Student: The target is a short chain dehydrogenase from Flavobacteriaceae, possibly just one domain of it, and the binder is a nanobody.

Target sequence: MNFNNKVIWITGASSGIGKALVASLAKQNCQLIISSRRLTDLETVKNAQPNPENIACVPFDLADYNNMLPIVESAIGRFGTIDILINNGGIS

Starting nanobody: DVQLVESGGGLVNPGGSLRLSCAASGRTFSSLGMGWFRQAPGKEREFVVAILDNGITIDAVSLEGRFTISRDNAKNTVYLQINSLRPEDTAVYYCASSTTNDILGLAYEDEYDYWGQGTLVTVSS

Co-folded model of the target and the binder:
Amino acid sequence: MNFNNKVIWITGASSGIGKALVASLAKQNCQLIISSRRLTDLETVKNAQPNPENIACVPFDLADYNNMLPIVESAIGRFGTIDILINNGGIS
Amino acid sequence: DVQLVESGGGLVNPGGSLRLSCAASGRTFSSLGMGWFRQAPGKEREFVVAILDNGITIDAVSLEGRFTISRDNAKNTVYLQINSLRPEDTAVYYCASSTTNDILGLAYEDEYDYWGQGTLVTVSS
């Protein structure tokens, strides 16, 4: 399977399955947008990867899903596009 | 062996909604990864959305969140809810299944072991 040149947004990215997925995808030629509630948790996950410049942290609180438009626009702005959403955190 | 039968296709007006169903038989449905693909006339088949056995979904973001997958393990059925339909959504929609549940692979056709025959969705203009 090949995610080369894709921009992938992963929710629930700071623990469990989401964290493991970030580690697996970071080995590929793709760019990741990772989201969870706390920026510091996201930065820990990002900085553990070999190419952290290909990973952008976009924190948001799941309780704020009604204000998702600015969050989506911020996420798109990190790499110009988003190709795939992996919805592990329960919000799309 | 898994057999998949899509239904629910038809003619709809732009802006409308449609719900496709895919009934599965054979192997234990609850352990399968399930996906929806579509093929517009003259185009290659493209990924729409997938759902793993654990409920994680994978979405083609170019479709702007208008396509939602869900599964009902009691009925051995996966659904595709299509909202805000546009003429460019006209296509044959295919259901597919994979035993691998590889979240990295379910966006690609070659991960899927079995395919339905497709159901036609036509969005009038």

Where is the site?

Tutor: It spans the target's N-terminal loop, helix residues including Ile17, Leu21 and Leu25, and the strand from Ile84 to Asn87. The nanobody, numbered sequentially along its chain, approaches mainly with CDR2 and CDR3. All structures and binding effects here are computed estimates that only experiments could confirm.

Student: Is the I58Q mutant predicted to bind worse than the starting design?

Tutor: Yes, worse. The binder's Ile58, in CDR2, only grazes the target's Ile84, Leu85 and Ile86, and with glutamine no reliable pose emerges. A polar amide may be unwelcome beside that greasy strand.

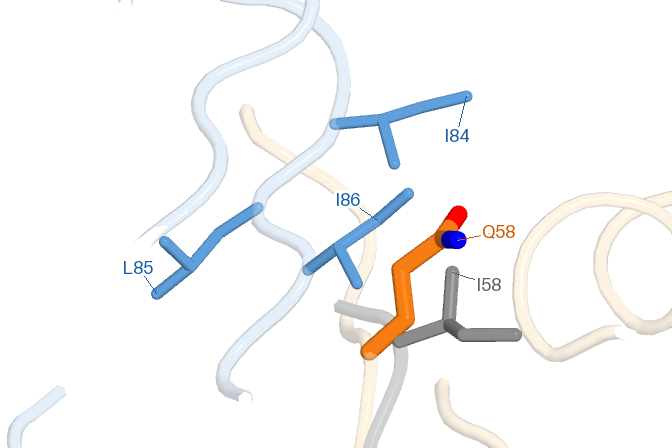
I58Q overlaid on the earlier design's pose near target Ile84, Leu85 and Ile86, with the old side chain gray, the new one orange and the target's residues blue. Only one of the repeated predictions is pictured each time, with dashes for its possible hydrogen bonds; only those that persist from model to model count as bonds in the text.

Student: Which way should I103T with Y108V shift affinity?

Tutor: Neither way; affinity is likely unchanged. In CDR3, Thr103 keeps isoleucine's contacts with the target's Leu21 and Ile86. Tyr108 lies against the target's Met1, Asn2 and Phe3 and hydrogen-bonds to the Asn2 backbone, while valine reaches only Met1. Those losses seem tolerable here, though the changes could offset each other.

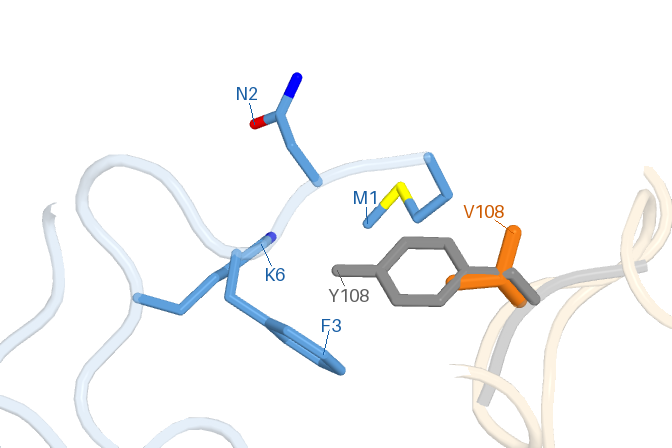
Y108V beside target Met1, Asn2, Phe3 and Lys6.

Student: Compare the mutant carrying I56V and D110N with the running best: which should bind more tightly?

Tutor: The running best, still the starting design, is predicted to. Its Ile56, in CDR2, rests on the target's Ile17 and Asn88, while its Asp110, in CDR3, has no lasting contact. The mutant cannot be placed with confidence. Shortening residue 56 may cost packing, but the lost charge could matter too.

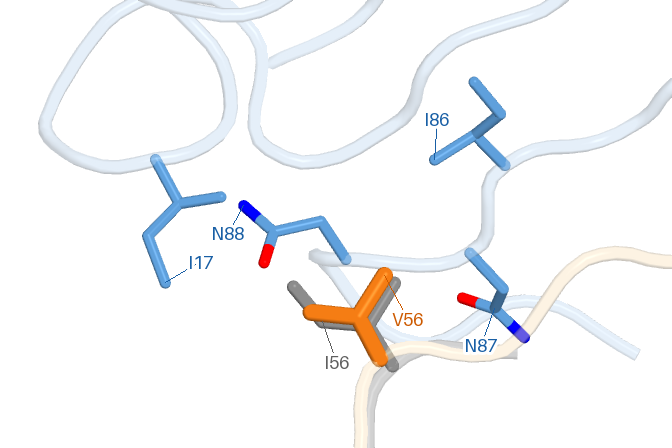
I56V near target Ile17, Ile86 and Asn88.

Student: Is Y108F likely to strengthen binding?

Tutor: Yes, the predicted gain is large, and this becomes the running best. Phenylalanine gives up the hydrogen bond but keeps the ring against the target's Met1, Asn2 and Phe3. The binder's Ile58 now settles onto target Phe3, Ile84 and Ile86, although its Ile103 leaves Ile86. Removing the hydroxyl perhaps lets the hydrophobic surfaces fit together better.

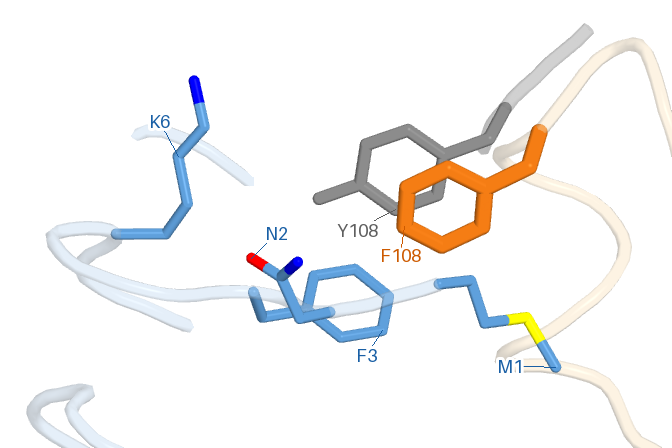
Y108F beside target Met1, Asn2, Phe3 and Lys6.

Student: Are I58V and E111Y together likely to make the binder stickier?

Tutor: No, likely far less sticky. Valine at 58 holds the target's Ile86 but loses Phe3 and Ile84, and the binder's Ala107 also slips off Phe3. In CDR3, Glu111 brushes the target's Met1, whereas tyrosine finds no steady partner. Thinner hydrophobic packing is a plausible cause, though neither change is isolated.

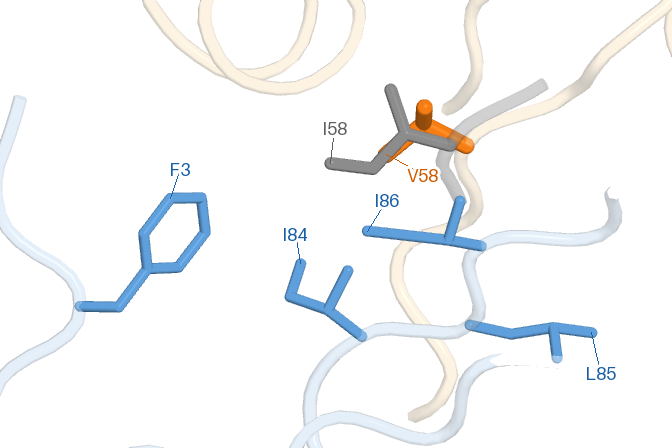
I58V near target Phe3, Ile84 and Ile86.

Student: What happens to binding when the binder carries I58K?

Tutor: It probably deteriorates sharply. Ile58 nestles among the target's Phe3, Ile84 and Ile86, and the lysine mutant has no trustworthy pose. Burying a charge among those side chains would be costly, which fits the glutamine result.

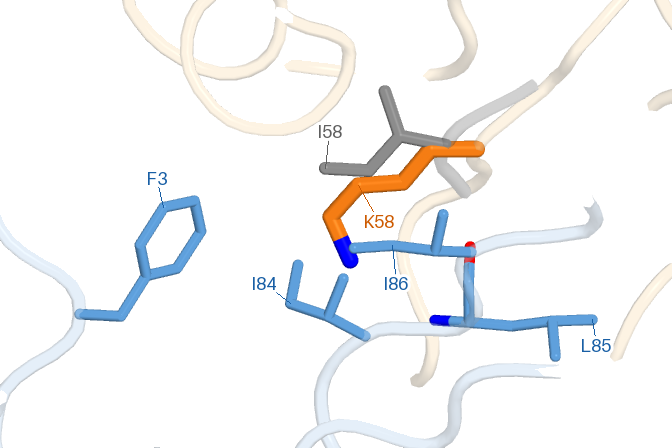
I58K overlaid on the earlier design's pose near target Phe3, Ile84 and Ile86.

Student: Is the D59N mutant expected to bind worse than the running best?

Tutor: No, it looks equivalent, so the change is not kept. The binder's Asp59, in CDR2, makes a backbone-to-backbone hydrogen bond with the target's Leu85. Asparagine preserves it and adds another to that backbone. The main-chain pairing probably matters more than the side chain's charge.

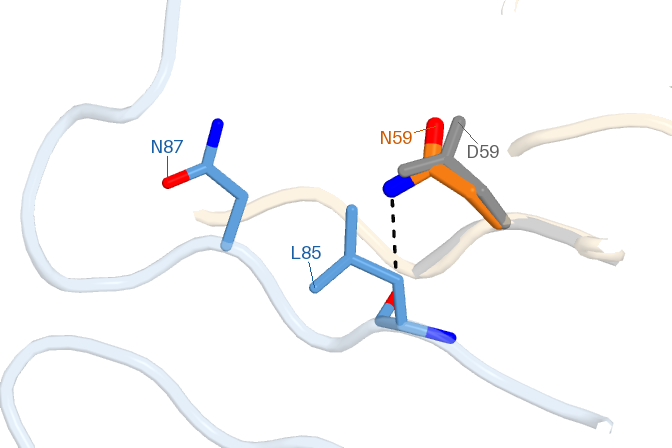
D59N beside target Leu85 and Asn87.

Student: In which direction do N54Y and I103W move predicted affinity?

Tutor: Steeply downward. The binder's Asn54, in CDR2, skims the target's Ile17, and its Ile103 leans on Leu21. Neither aromatic replacement holds a steady contact, and the binder's Ile58 loses target Phe3 and Ile84. The rings may be too bulky to seat, but either could be responsible.

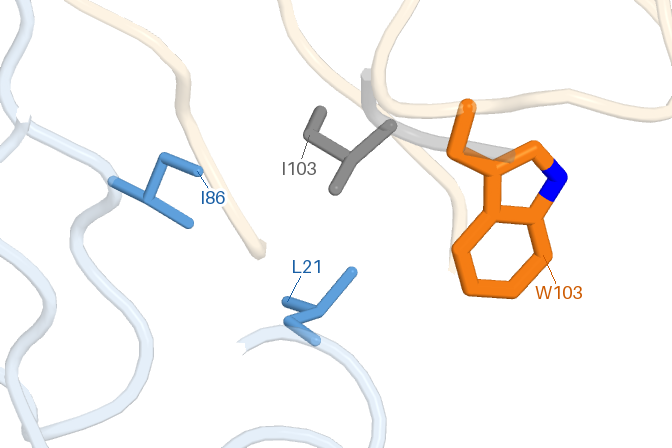
I103W near target Leu21 and Ile86.

Student: Which should bind more tightly, the running best or a mutant with I58S and D59I?

Tutor: The running best, by a wide predicted margin. Serine at 58 barely reaches the strand, giving up isoleucine's packing on the target's Phe3, Ile84 and Ile86, and the binder's Ala107 loses Phe3. Ile59 keeps the backbone bond to target Leu85 and rests against it, as does the binder's Glu64, while its Ile103 regains Ile86. Those additions apparently cannot replace a hydrophobic residue at 58.

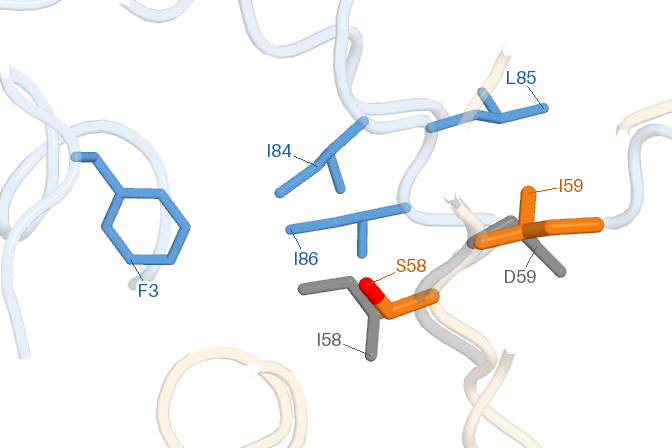
I58S and D59I near target Phe3, Ile84, Leu85 and Ile86.

Student: Is L104W likely to tighten binding?

Tutor: No, it probably weakens it greatly. The binder's Leu104, in CDR3, sits among the target's Phe3, Leu21 and Leu25. With tryptophan, the model finds no convincing arrangement. The indole is hydrophobic but presumably too large for that space.

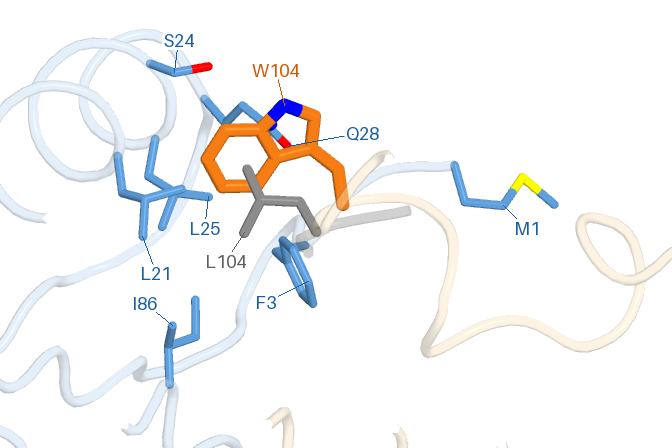
L104W near target Phe3, Leu21, Ser24 and Leu25.

Student: Would G105I make the binder stickier?

Tutor: No, it is likely much less sticky. Gly105, in CDR3, hardly touches the target's Met1, and the isoleucine mutant's placement is uncertain. The contacts explain little; the loop may need glycine's small size or backbone freedom.

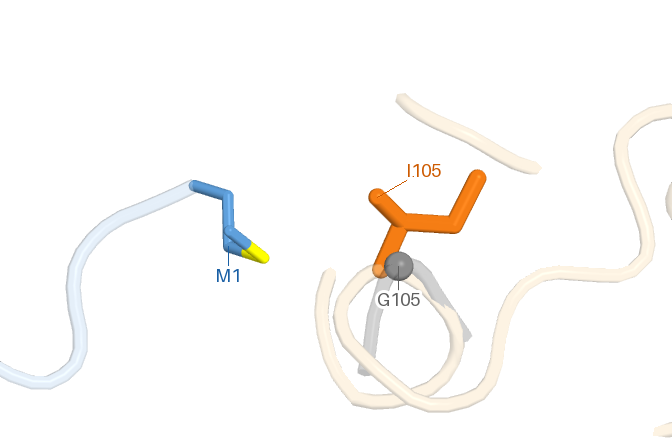
G105I beside target Met1.

Student: What happens to binding with I56M and E111G?

Tutor: It probably improves, and both changes enter the running best. Methionine at 56 keeps the target's Ile17 and Asn88 and extends to Leu21 and Ile86. Gly111 drops glutamate's faint touch on target Met1, and the binder's Ile58 loses Phe3 and Ile84. Methionine's flexible reach is an appealing explanation, but the glycine may contribute.

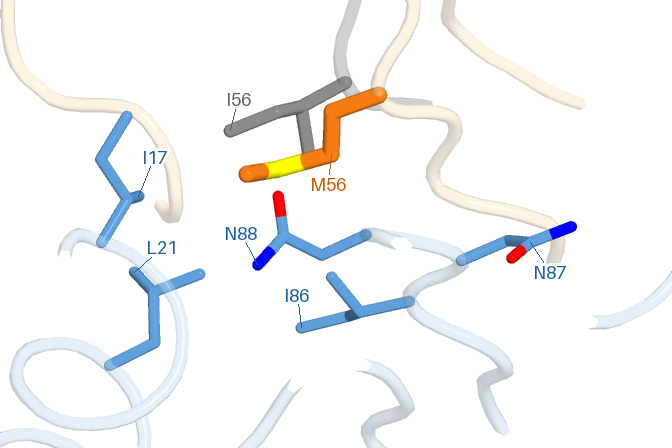
I56M among target Ile17, Leu21, Ile86 and Asn88.

Student: Is a mutant with D59N and L104F predicted to bind worse than the running best?

Tutor: Yes, far worse. Asn59 keeps its backbone pairing with the target's Leu85 and adds a hydrogen bond and packing there. Phe104 retains leucine's contacts with target Phe3, Leu21 and Leu25 and adds Ser24, while the binder's Ile103 regains Ile86. These gains don't explain the drop. Since D59N alone looks neutral on the earlier design, suspicion falls on the larger ring at 104.

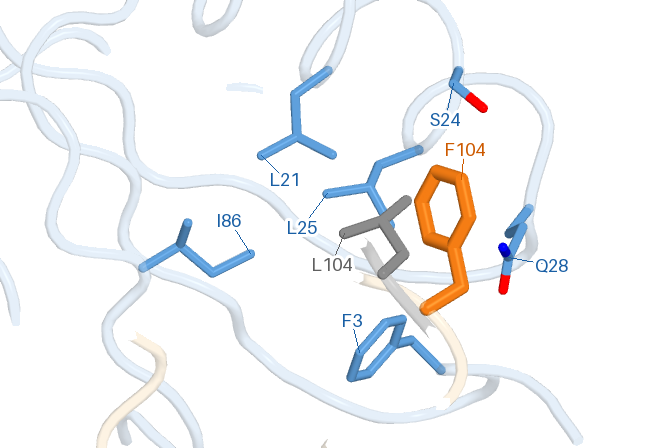
L104F near target Phe3, Leu21, Ser24 and Leu25.

Student: Which way should F108E shift affinity?

Tutor: Downward; it likely drops a long way. Phe108 covers the target's Met1, Asn2 and Phe3, but glutamate meets only Met1, and the binder's Met56 loses target Leu21. A carboxylate seems a poor substitute for a ring on this largely nonpolar patch.

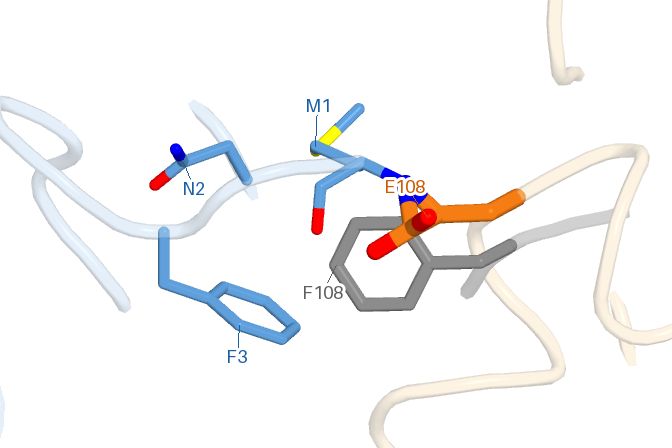
F108E beside target Met1, Asn2 and Phe3.

Student: Compare the running best with a mutant carrying M56F and A107I: which is tighter?

Tutor: The running best is predicted to be much tighter. Phe56 keeps the target's Ile17, Leu21 and Asn88 but trades Ile86 for Gly18. In CDR3, Ile107 adds target Ile84 to alanine's contact with Phe3, while the binder's Phe108 loses Asn2. Extra bulk at either position may push its neighbours out of place.

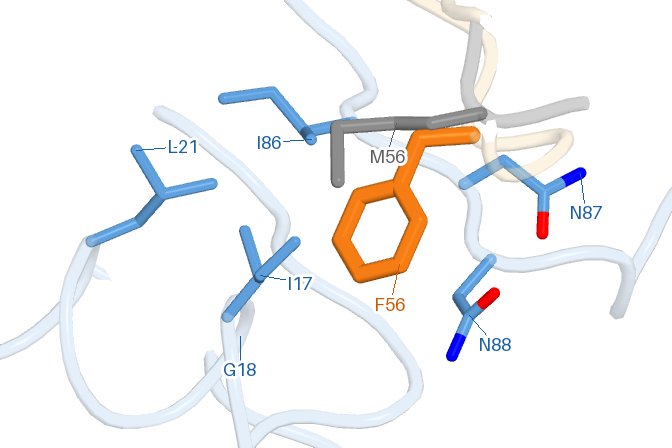
M56F near target Ile17, Gly18, Leu21, Ile86 and Asn88.

Student: Are I58P and F108L likely to strengthen binding?

Tutor: No, they probably weaken it severely. In the running best, Ile58 contacts the target's Ile86 and Phe108 covers its N-terminus; the mutant yields no dependable pose. Proline could distort the binder's backbone between Thr57 and Asp59, which both pair with the target's strand, so leucine's own effect is unknown.

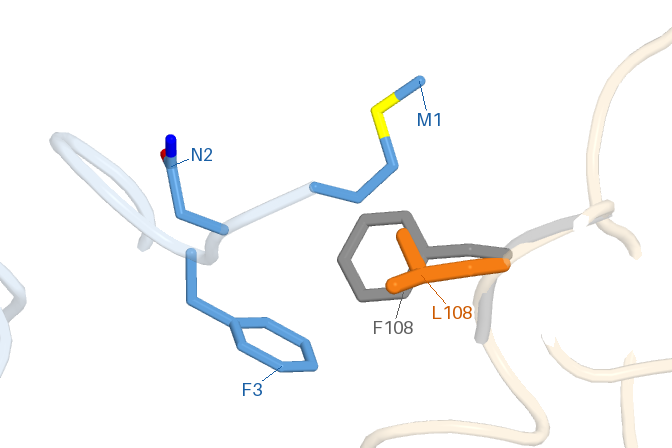
F108L overlaid on the earlier design's pose near target Met1, Asn2 and Phe3.

Student: Is T57Y likely to make the binder stickier?

Tutor: No, binding is likely unchanged, and threonine stays. Tyrosine at this CDR2 position keeps the backbone bond to the target's Asn87 and adds a hydrogen bond and packing there. The binder's Ile58 regains target Phe3 and Ile84, but its Met56 loses Leu21 and Ile86, so gains and losses may cancel.

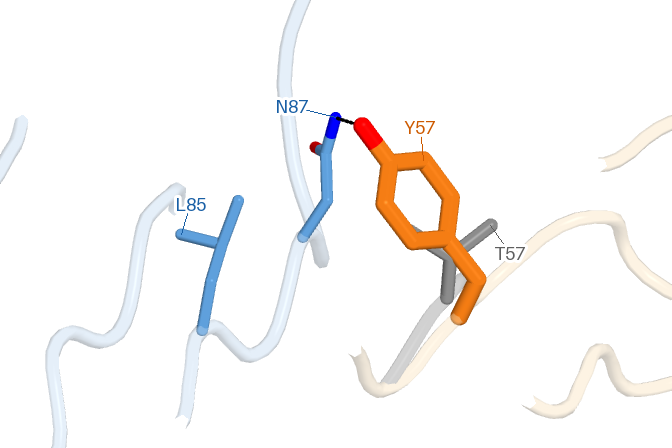
T57Y beside target Leu85 and Asn87.

Student: What happens to binding when the binder carries F108Y?

Tutor: It probably deteriorates. Tyrosine restores the hydrogen bond to the target's Asn2 backbone and keeps Met1 and Phe3, but loses phenylalanine's packing against Asn2. This mirrors Y108F and suggests the bond does not repay the cost of accommodating a hydroxyl.

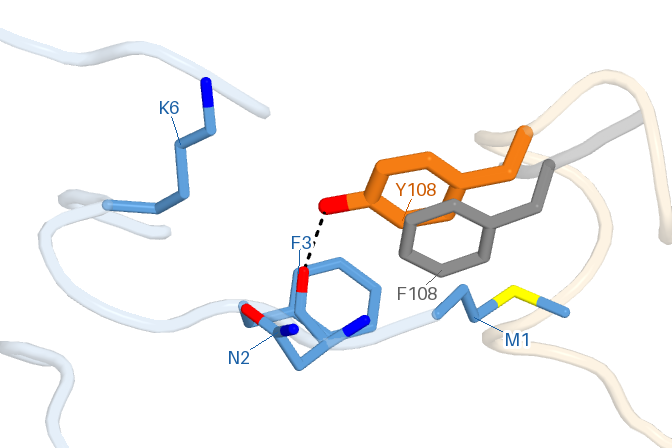
F108Y beside target Met1, Asn2, Phe3 and Lys6.

Student: Which design is best overall?

Tutor: The one carrying Y108F, I56M and E111G. It is predicted to bind far better than the start, with a confidently modelled interface.

Final nanobody: DVQLVESGGGLVNPGGSLRLSCAASGRTFSSLGMGWFRQAPGKEREFVVAILDNGMTIDAVSLEGRFTISRDNAKNTVYLQINSLRPEDTAVYYCASSTTNDILGLAFEDGYDYWGQGTLVTVSS

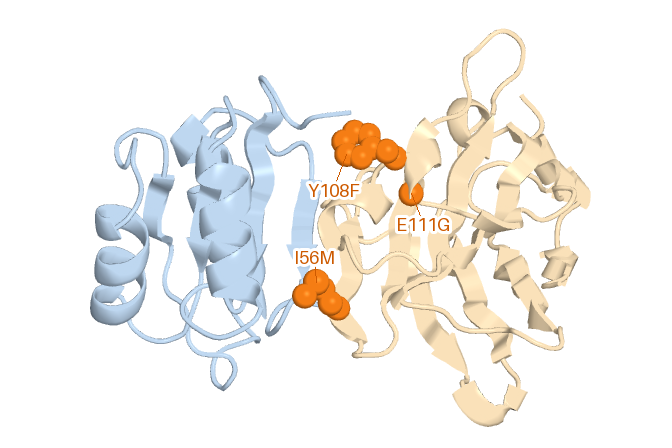
The final complex, with the target pale blue, the binder pale orange and side chains that differ from the start as orange spheres.

Student: So what does this target want from a binder?

Tutor: The predictions favor closely fitted hydrophobic side chains around a backbone pairing. The binder's residues 57 and 59 hydrogen-bond through their main chain to the target's Asn87 and Leu85, and extra side-chain bonds there bring no evident gain. Between them, isoleucine is favored at 58, against target Ile86. Methionine at 56, accompanied by Gly111, spans the target's Ile17, Leu21, Ile86 and Asn88, while framework Leu63 rests on target Val72, Ile76 and Ile82.

In CDR3, the predictions favor phenylalanine at 108 over the target's N-terminus, leucine at 104 among target Phe3, Leu21 and Leu25, and glycine at 105. The binder's Ile103 and Ala107 complete the packing on Leu21 and Phe3, respectively. They argue against polar or charged residues at 58, glutamate or tyrosine at 108, and aromatic rings at 104. More tentatively, since these changes come paired with others, they discourage shortening 58 or putting proline there, and adding a ring at 54, 56 or 103 or bulk at 107.